The target was the type VII secretion protein EsaB from Macrococcus.

Target sequence: MKNHIDITFQMINSKEKYDLSIPEFITFNELYLLVCDAYQIDVSLNYPIFKNLNKGIVMTPDDIVSEQVISNGDLLILL

Starting nanobody, numbered sequentially along the chain: QVQLVETGGGLVQAGGSLRLSCAASGNITDFNIMGWYRQAPGKQRELVAAIAIDGRIKYADSVQGRFTISRDNAKNAVYLQMNSLTPEDTAVYFCNAGLPRRSPGRLFEDYWGQGTQVTVSS

Predicted complex (target, then binder):
Amino acid sequence: MKNHIDITFQMINSKEKYDLSIPEFITFNELYLLVCDAYQIDVSLNYPIFKNLNKGIVMTPDDIVSEQVISNGDLLILL
Amino acid sequence: QVQLVETGGGLVQAGGSLRLSCAASGNITDFNIMGWYRQAPGKQRELVAAIAIDGRIKYADSVQGRFTISRDNAKNAVYLQMNSLTPEDTAVYFCNAGLPRRSPGRLFEDYWGQGTQVTVSS
Repeated sequence: MKNHIDITFQMINSKEKYDLSIPEFITFNELYLLVCDAYQIDVSLNYPIFKNLNKGIVMTPDDIVSEQVISNGDLLILL
Repeated sequence: QVQLVETGGGLVQAGGSLRLSCAASGNITDFNIMGWYRQAPGKQRELVAAIAIDGRIKYADSVQGRFTISRDNAKNAVYLQMNSLTPEDTAVYFCNAGLPRRSPGRLFEDYWGQGTQVTVSS
């Protein structure tokens, strides 16, 4: 069984898109921190909110990735 | 080099208990997520239980209420107490642990143990 999911990540104020393989048993706050660390982005948000553009669903920092409706290839936008 | 070493597997009668242990060898600390997976002959590897460094826990539905996962962060160790075992729990049990890669793309590096056999006889 795979414990990772493939998604496309984008920050709201950027045209850059990143294809990521992310662990499913993490929160969205942890995802934000992992992305910042991996891409050398300064951590500036205290309450990162994501939107799954393909599903029209908003995810809060405490939500767990594996408990959300996400398909491989979905676009997750950090607001 | 990090290696995960499982112990505690064996043969047990139905209704019995076993405790699995897994510890990391090497100078690595603070795995973000540790857990146990199992694979029965001819089946896909499946999640049994996972525990995050902050204490969040997830169990497979098939083991909820019978198995208990715990971790010792100082030792980079994870444990699985397995109670009320049935023959359906017979499998090779694998320890898994993960931490950030700090690199683009795949965000987590996963480590796997070589597995320990659990056999539950009727």

All structures and binding outcomes here came from computational prediction rather than measurement.

The first mutant, Ser103→Asn, was predicted to bind far more weakly than the starting design. Ser103, in the nanobody's CDR3 loop, had only grazed the target's Ala38, yet with asparagine no reliable binding arrangement emerged. So faint a contact did not explain the loss.

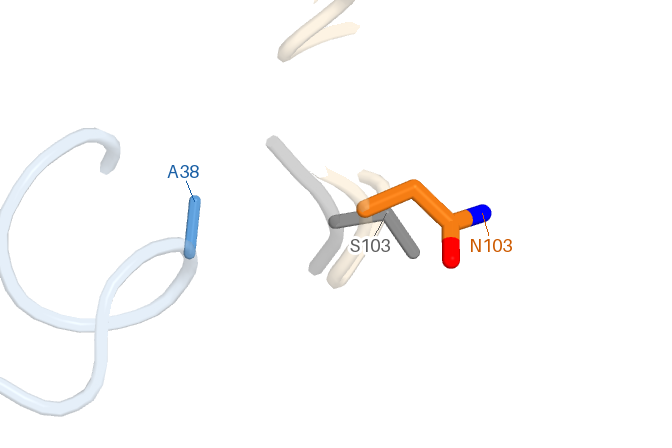
Ser103→Asn near the target's Ala38, with the old side chain in gray, the new one in orange and target residues in blue. The close-ups each come from a single predicted structure, whose polar contacts are dashed; the text counts only contacts that most of the models share.

The predicted outcome of Pro100→Arg in CDR3 was a large loss of binding. Arginine kept the proline's packing against the target's Leu34 and added a salt bridge to its Asp37, while the binder's Phe31 gained contacts with target Glu30 and Leu34. More contacts did not make a better design, perhaps because the rigid proline had been shaping the loop.

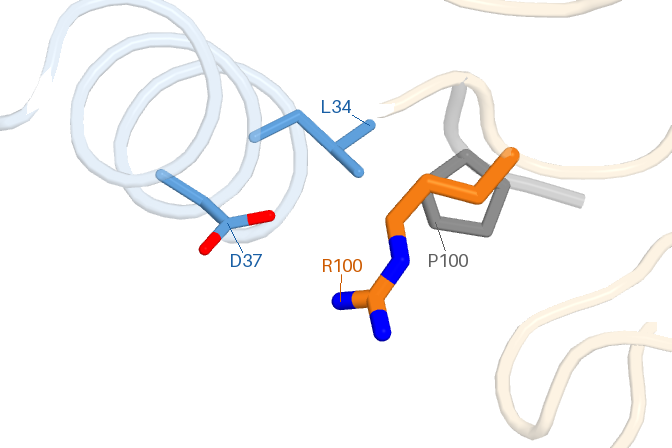
Pro100→Arg with the target's Leu34 and Asp37.

With Lys58→Val/Pro100→Met/Ser103→Met, modelled affinity fell below that of the current lead, still the starting design. The nanobody docked differently. In CDR2, position 58 left the target's Phe25 for its Leu53 and Leu75. Position 100 moved from target Leu34 to Leu79, and Met103 found no stable partner. The new hydrophobic contacts apparently did not make up for the original site, though no single substitution could be blamed.

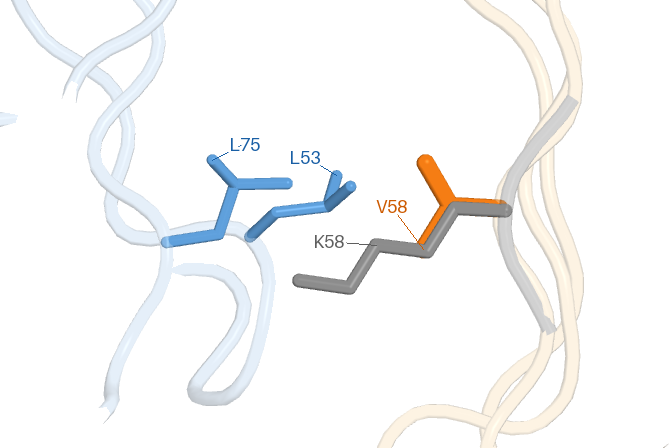
Lys58→Val with the target's Leu53 and Leu75, the old binder laid onto the new pose.

Between the current lead and the CDR3 mutant Arg106→Glu/Leu107→Lys/Asp110→Gly, the better predicted binder was the lead, by a wide margin. Arg106 and Asp110 had both hydrogen-bonded to the target's His4. Leu107 had rested against target Leu20 and Ile22 and formed a backbone hydrogen bond with Ser21. The mutant could not be placed with confidence, plausibly because it disturbed both polar contacts while putting a charge on a hydrophobic patch.

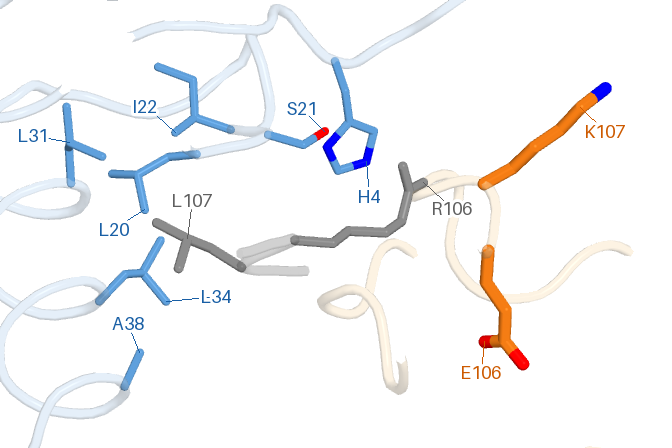
Arg106→Glu and Leu107→Lys laid onto the earlier pose, near the target's His4, Leu20, Ser21 and Ile22.

Asp110→Ser, computed against the current lead, came out strongly negative for binding. The aspartate had packed against the target's His4 as well as hydrogen-bonding to it, and the serine mutant gave no dependable complex. A short, neutral hydroxyl side chain was evidently a poor stand-in for the carboxylate.

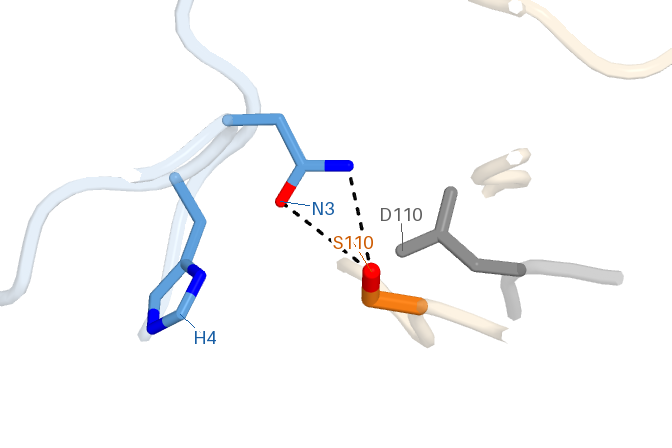
Asp110→Ser near the target's Asn3 and His4.

Checked in silico, Asp110→Tyr looked like a downgrade. Tyrosine gave up the target's His4, instead hydrogen-bonding to the backbone of Asn3 and lying against Asn3 and Pro23. Elsewhere, the binder's Arg56, Arg102 and Leu107 lost their packing on target Thr27, Asp37 and Ile22, respectively. The ring seemed to find partners at the expense of the wider fit.

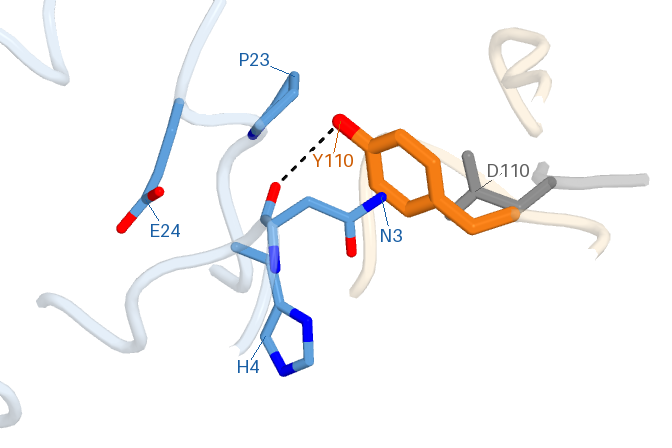
Asp110→Tyr with the target's Asn3, His4 and Pro23.

The modelled interaction of the Leu99→Arg mutant gained strength over the current lead. Neither side chain at this CDR3 position touched the target consistently, and the only new contact was between the binder's Trp112 and the target's Met1. The benefit may have been indirect, through loop shape or attraction to an acidic target. This mutant became the current lead.

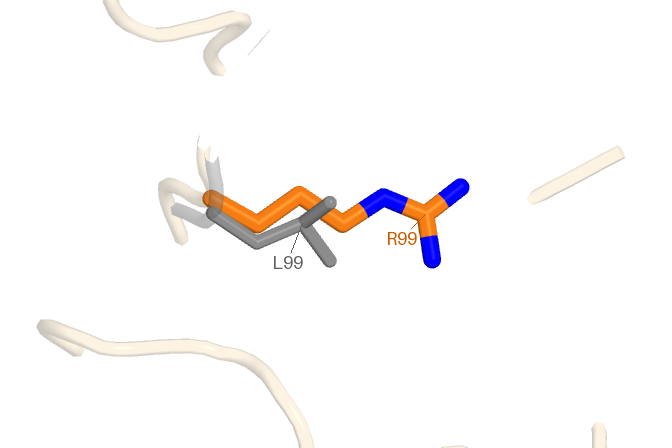
Leu99→Arg, with no target residue close enough to be drawn.

For Gly105→Phe in CDR3, the computed result was a severe loss of binding. Glycine had used its backbone to hydrogen-bond with the backbone of the target's Ser21 and with Tyr39. With phenylalanine, no convincing pose was found. Such a close approach of the main chain probably left no room for a bulky ring.

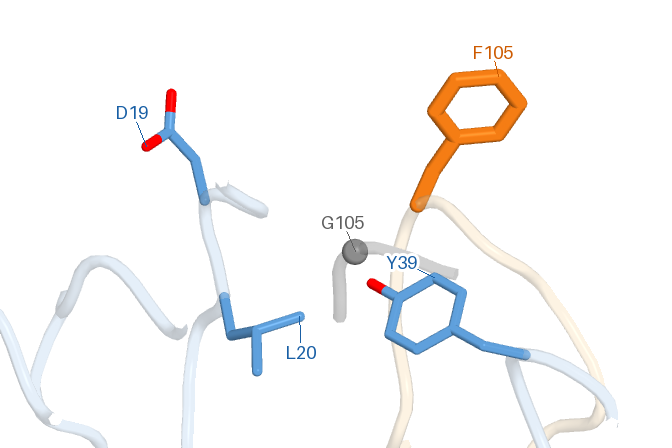
Gly105→Phe near the target's Asp19, Leu20 and Tyr39.

In the CDR3 mutant Pro100→Leu/Arg102→Gly/Phe108→Leu, predicted affinity dropped far below the current lead's. Pro100 and Phe108 had both leaned on the target's Leu34, Phe108 also reaching His4 and Pro23, while Arg102 had formed a salt bridge with Asp37. The mutant's placement was uncertain. Losing the bridge and loosening the loop were plausible causes, but the three effects could not be separated.

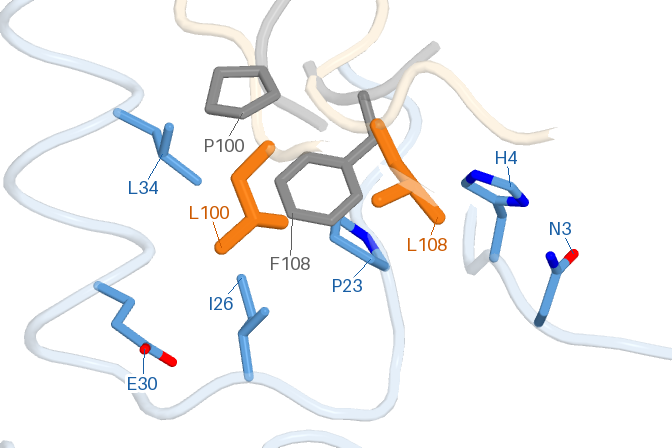
Pro100→Leu and Phe108→Leu near the target's His4, Pro23 and Leu34.

Of the current lead and the Ala50→Pro mutant, the mutant was the better predicted binder. Both residues at this CDR2 position packed against the target's Phe25, and the only contact change was that the binder's Arg106 stopped packing on target His4. Proline may have fitted the aromatic ring more snugly or steadied the backbone, though the contacts alone did not show why it helped. It joined Arg99 in the current lead.

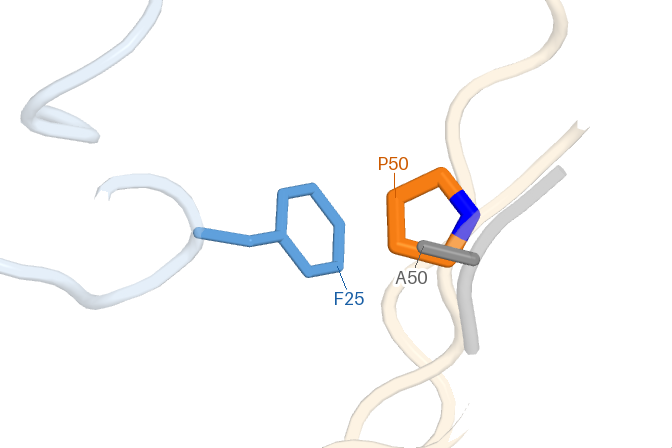
Ala50→Pro with the target's Phe25.

Set against the current lead, Arg56→Lys in CDR2 was computed to be very unfavorable for binding. Arginine had lain against the target's Phe25 and formed a salt bridge with Glu30. Lysine preserved the charge but yielded no trustworthy pose, suggesting that the reach and flat, hydrogen-bonding guanidinium group of arginine mattered too.

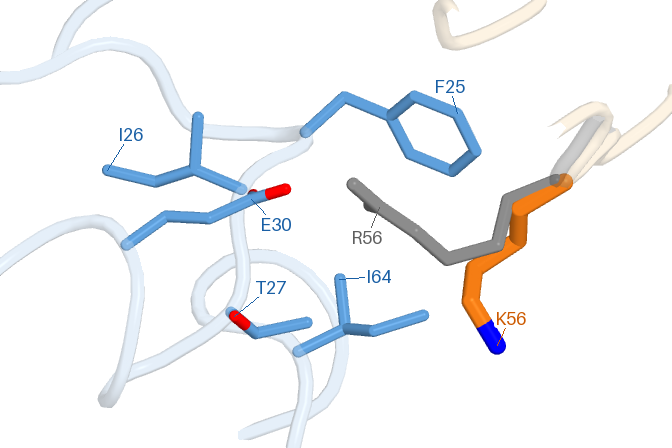
Arg56→Lys laid onto the earlier pose, near the target's Phe25, Thr27 and Glu30.

In silico, Arg106→Asn appeared to be a step down. Asparagine still packed on the target's Ser21, as arginine had. The binder's Leu107 gained a contact with target Leu34, while Phe108 lost one with His4. That small exchange gave no clear explanation, although arginine's length or positive charge may have been missed.

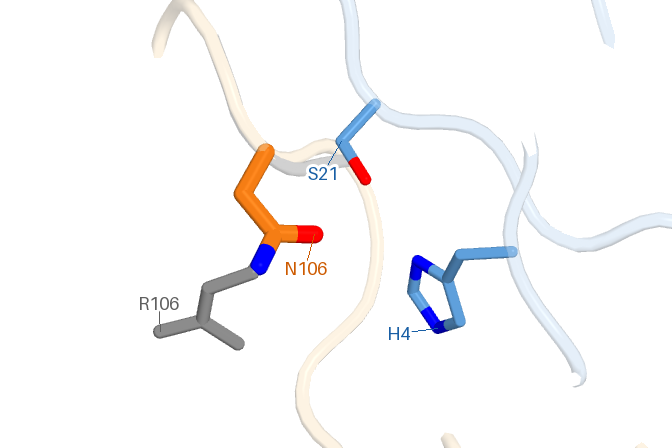
Arg106→Asn with the target's His4 and Ser21.

The interaction made by the CDR3 mutant Pro104→Ile was predicted to be much weaker than the current lead's. Isoleucine packed on the target's Tyr39 just as proline had, and the binder's Arg106 even recovered its hydrogen bond and packing with target His4. The contacts did not account for the loss; proline may have been holding the turn before Gly105 in shape.

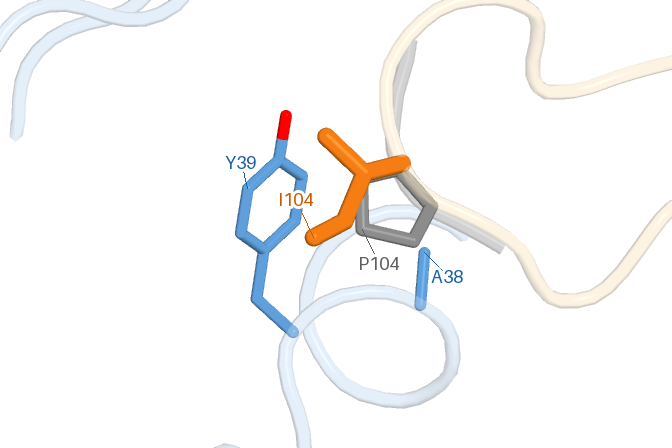
Pro104→Ile with the target's Ala38 and Tyr39.

The expected outcome of Asp110→Gln was a steep loss of binding. In the current lead, aspartate hydrogen-bonded to both Asn3 and His4 of the target. Glutamine kept the bond to Asn3 and the packing on His4, but not the bond to His4. Together with serine and tyrosine, this suggested that the position needed a compact carboxylate able to bond with the histidine.

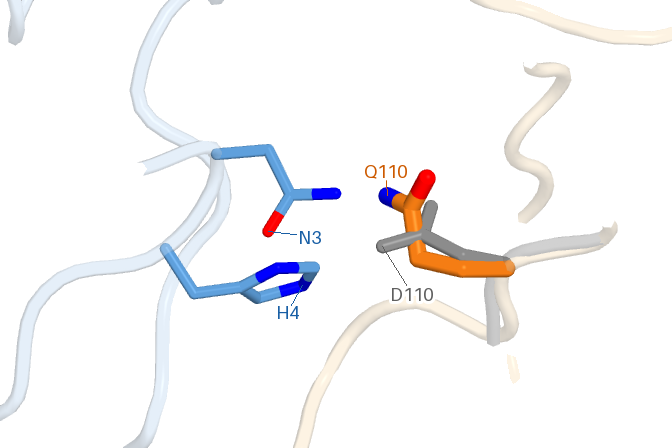
Asp110→Gln with the target's Asn3 and His4.

With Thr29→Ser/Asn32→Leu/Phe108→Val, modelled affinity rose above the current lead's. In CDR1, position 29 made no lasting target contact before or after, whereas Leu32 brushed the target's Ile26, Glu30 and Leu34, which asparagine had not. Val108 kept target Pro23 and Leu34 but released His4. The binder's Arg106 regained its hydrogen bond and packing with His4, Leu107 reached target Leu34, and Asp110 stopped packing on His4 while still bonding to it.

The smaller valine may have made room around the histidine while leucine extended the hydrophobic cover, but no substitution was tested alone. All three were carried into the current lead.

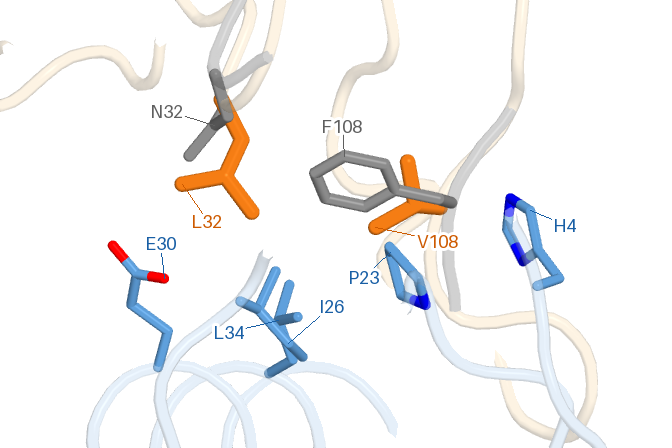
Asn32→Leu and Phe108→Val with the target's His4, Pro23, Ile26, Glu30 and Leu34.

Between the current lead and Ile33→Phe/Lys58→Arg/Val108→Phe, the lead was by far the better predicted binder. In CDR1, Phe33 kept isoleucine's contact with the target's Phe25 and added Asn3 and Pro23, while Arg58 lost lysine's contact with Phe25. Phe108 kept target Pro23 but traded Leu34 for His4 and Ile22.

Despite new contacts from the binder's Leu32, Arg45 and Leu47, its Arg56 lost both its packing on target Phe25 and Thr27 and its hydrogen bond to the Phe25 backbone. The added bulk may collectively have displaced that arginine.

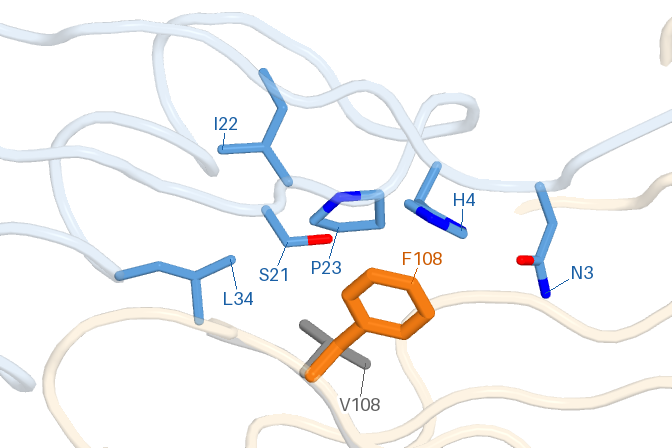
Val108→Phe with the target's His4, Ile22, Pro23 and Leu34.

The best design overall carried Thr29→Ser/Asn32→Leu/Ala50→Pro/Leu99→Arg/Phe108→Val. It had a confidently modelled interface and was predicted to bind far better than the starting nanobody.

Final sequence: QVQLVETGGGLVQAGGSLRLSCAASGNISDFLIMGWYRQAPGKQRELVAPIAIDGRIKYADSVQGRFTISRDNAKNAVYLQMNSLTPEDTAVYFCNAGRPRRSPGRLVEDYWGQGTQVTVSS

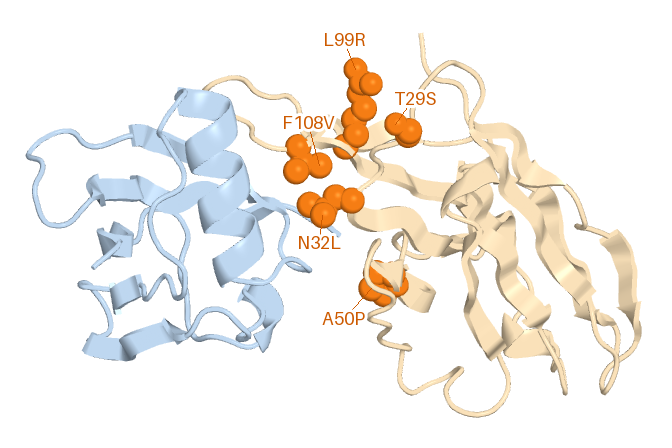
The whole final complex, with the target in pale blue, the binder in pale orange and side chains that differ from the start as orange spheres.

For this target, the predictions favored a CDR3 held closely against Ser21 through the backbones of Gly105 and Leu107, with prolines retained at binder positions 100 and 104 and serine at 103. Hydrophobic side chains at 100, 107 and 108 covered the target's Leu20, Ile22, Pro23 and Leu34, helped at the edge by Leu32. The target's Phe25 was surrounded by the binder's Ile33, Pro50, Ala52, Arg56 and Lys58.

The favored polar pairings were binder Arg56 with target Glu30, Arg102 with Asp37, Arg106 with His4, and Asp110 with Asn3 and His4. Arginine also suited binder position 99 without any steady contact. The predictions argued against bulk at 105, against replacing either CDR3 proline, and against even conservative-looking swaps of Arg56 or Asp110. Extra contacts were no guarantee of better predicted binding.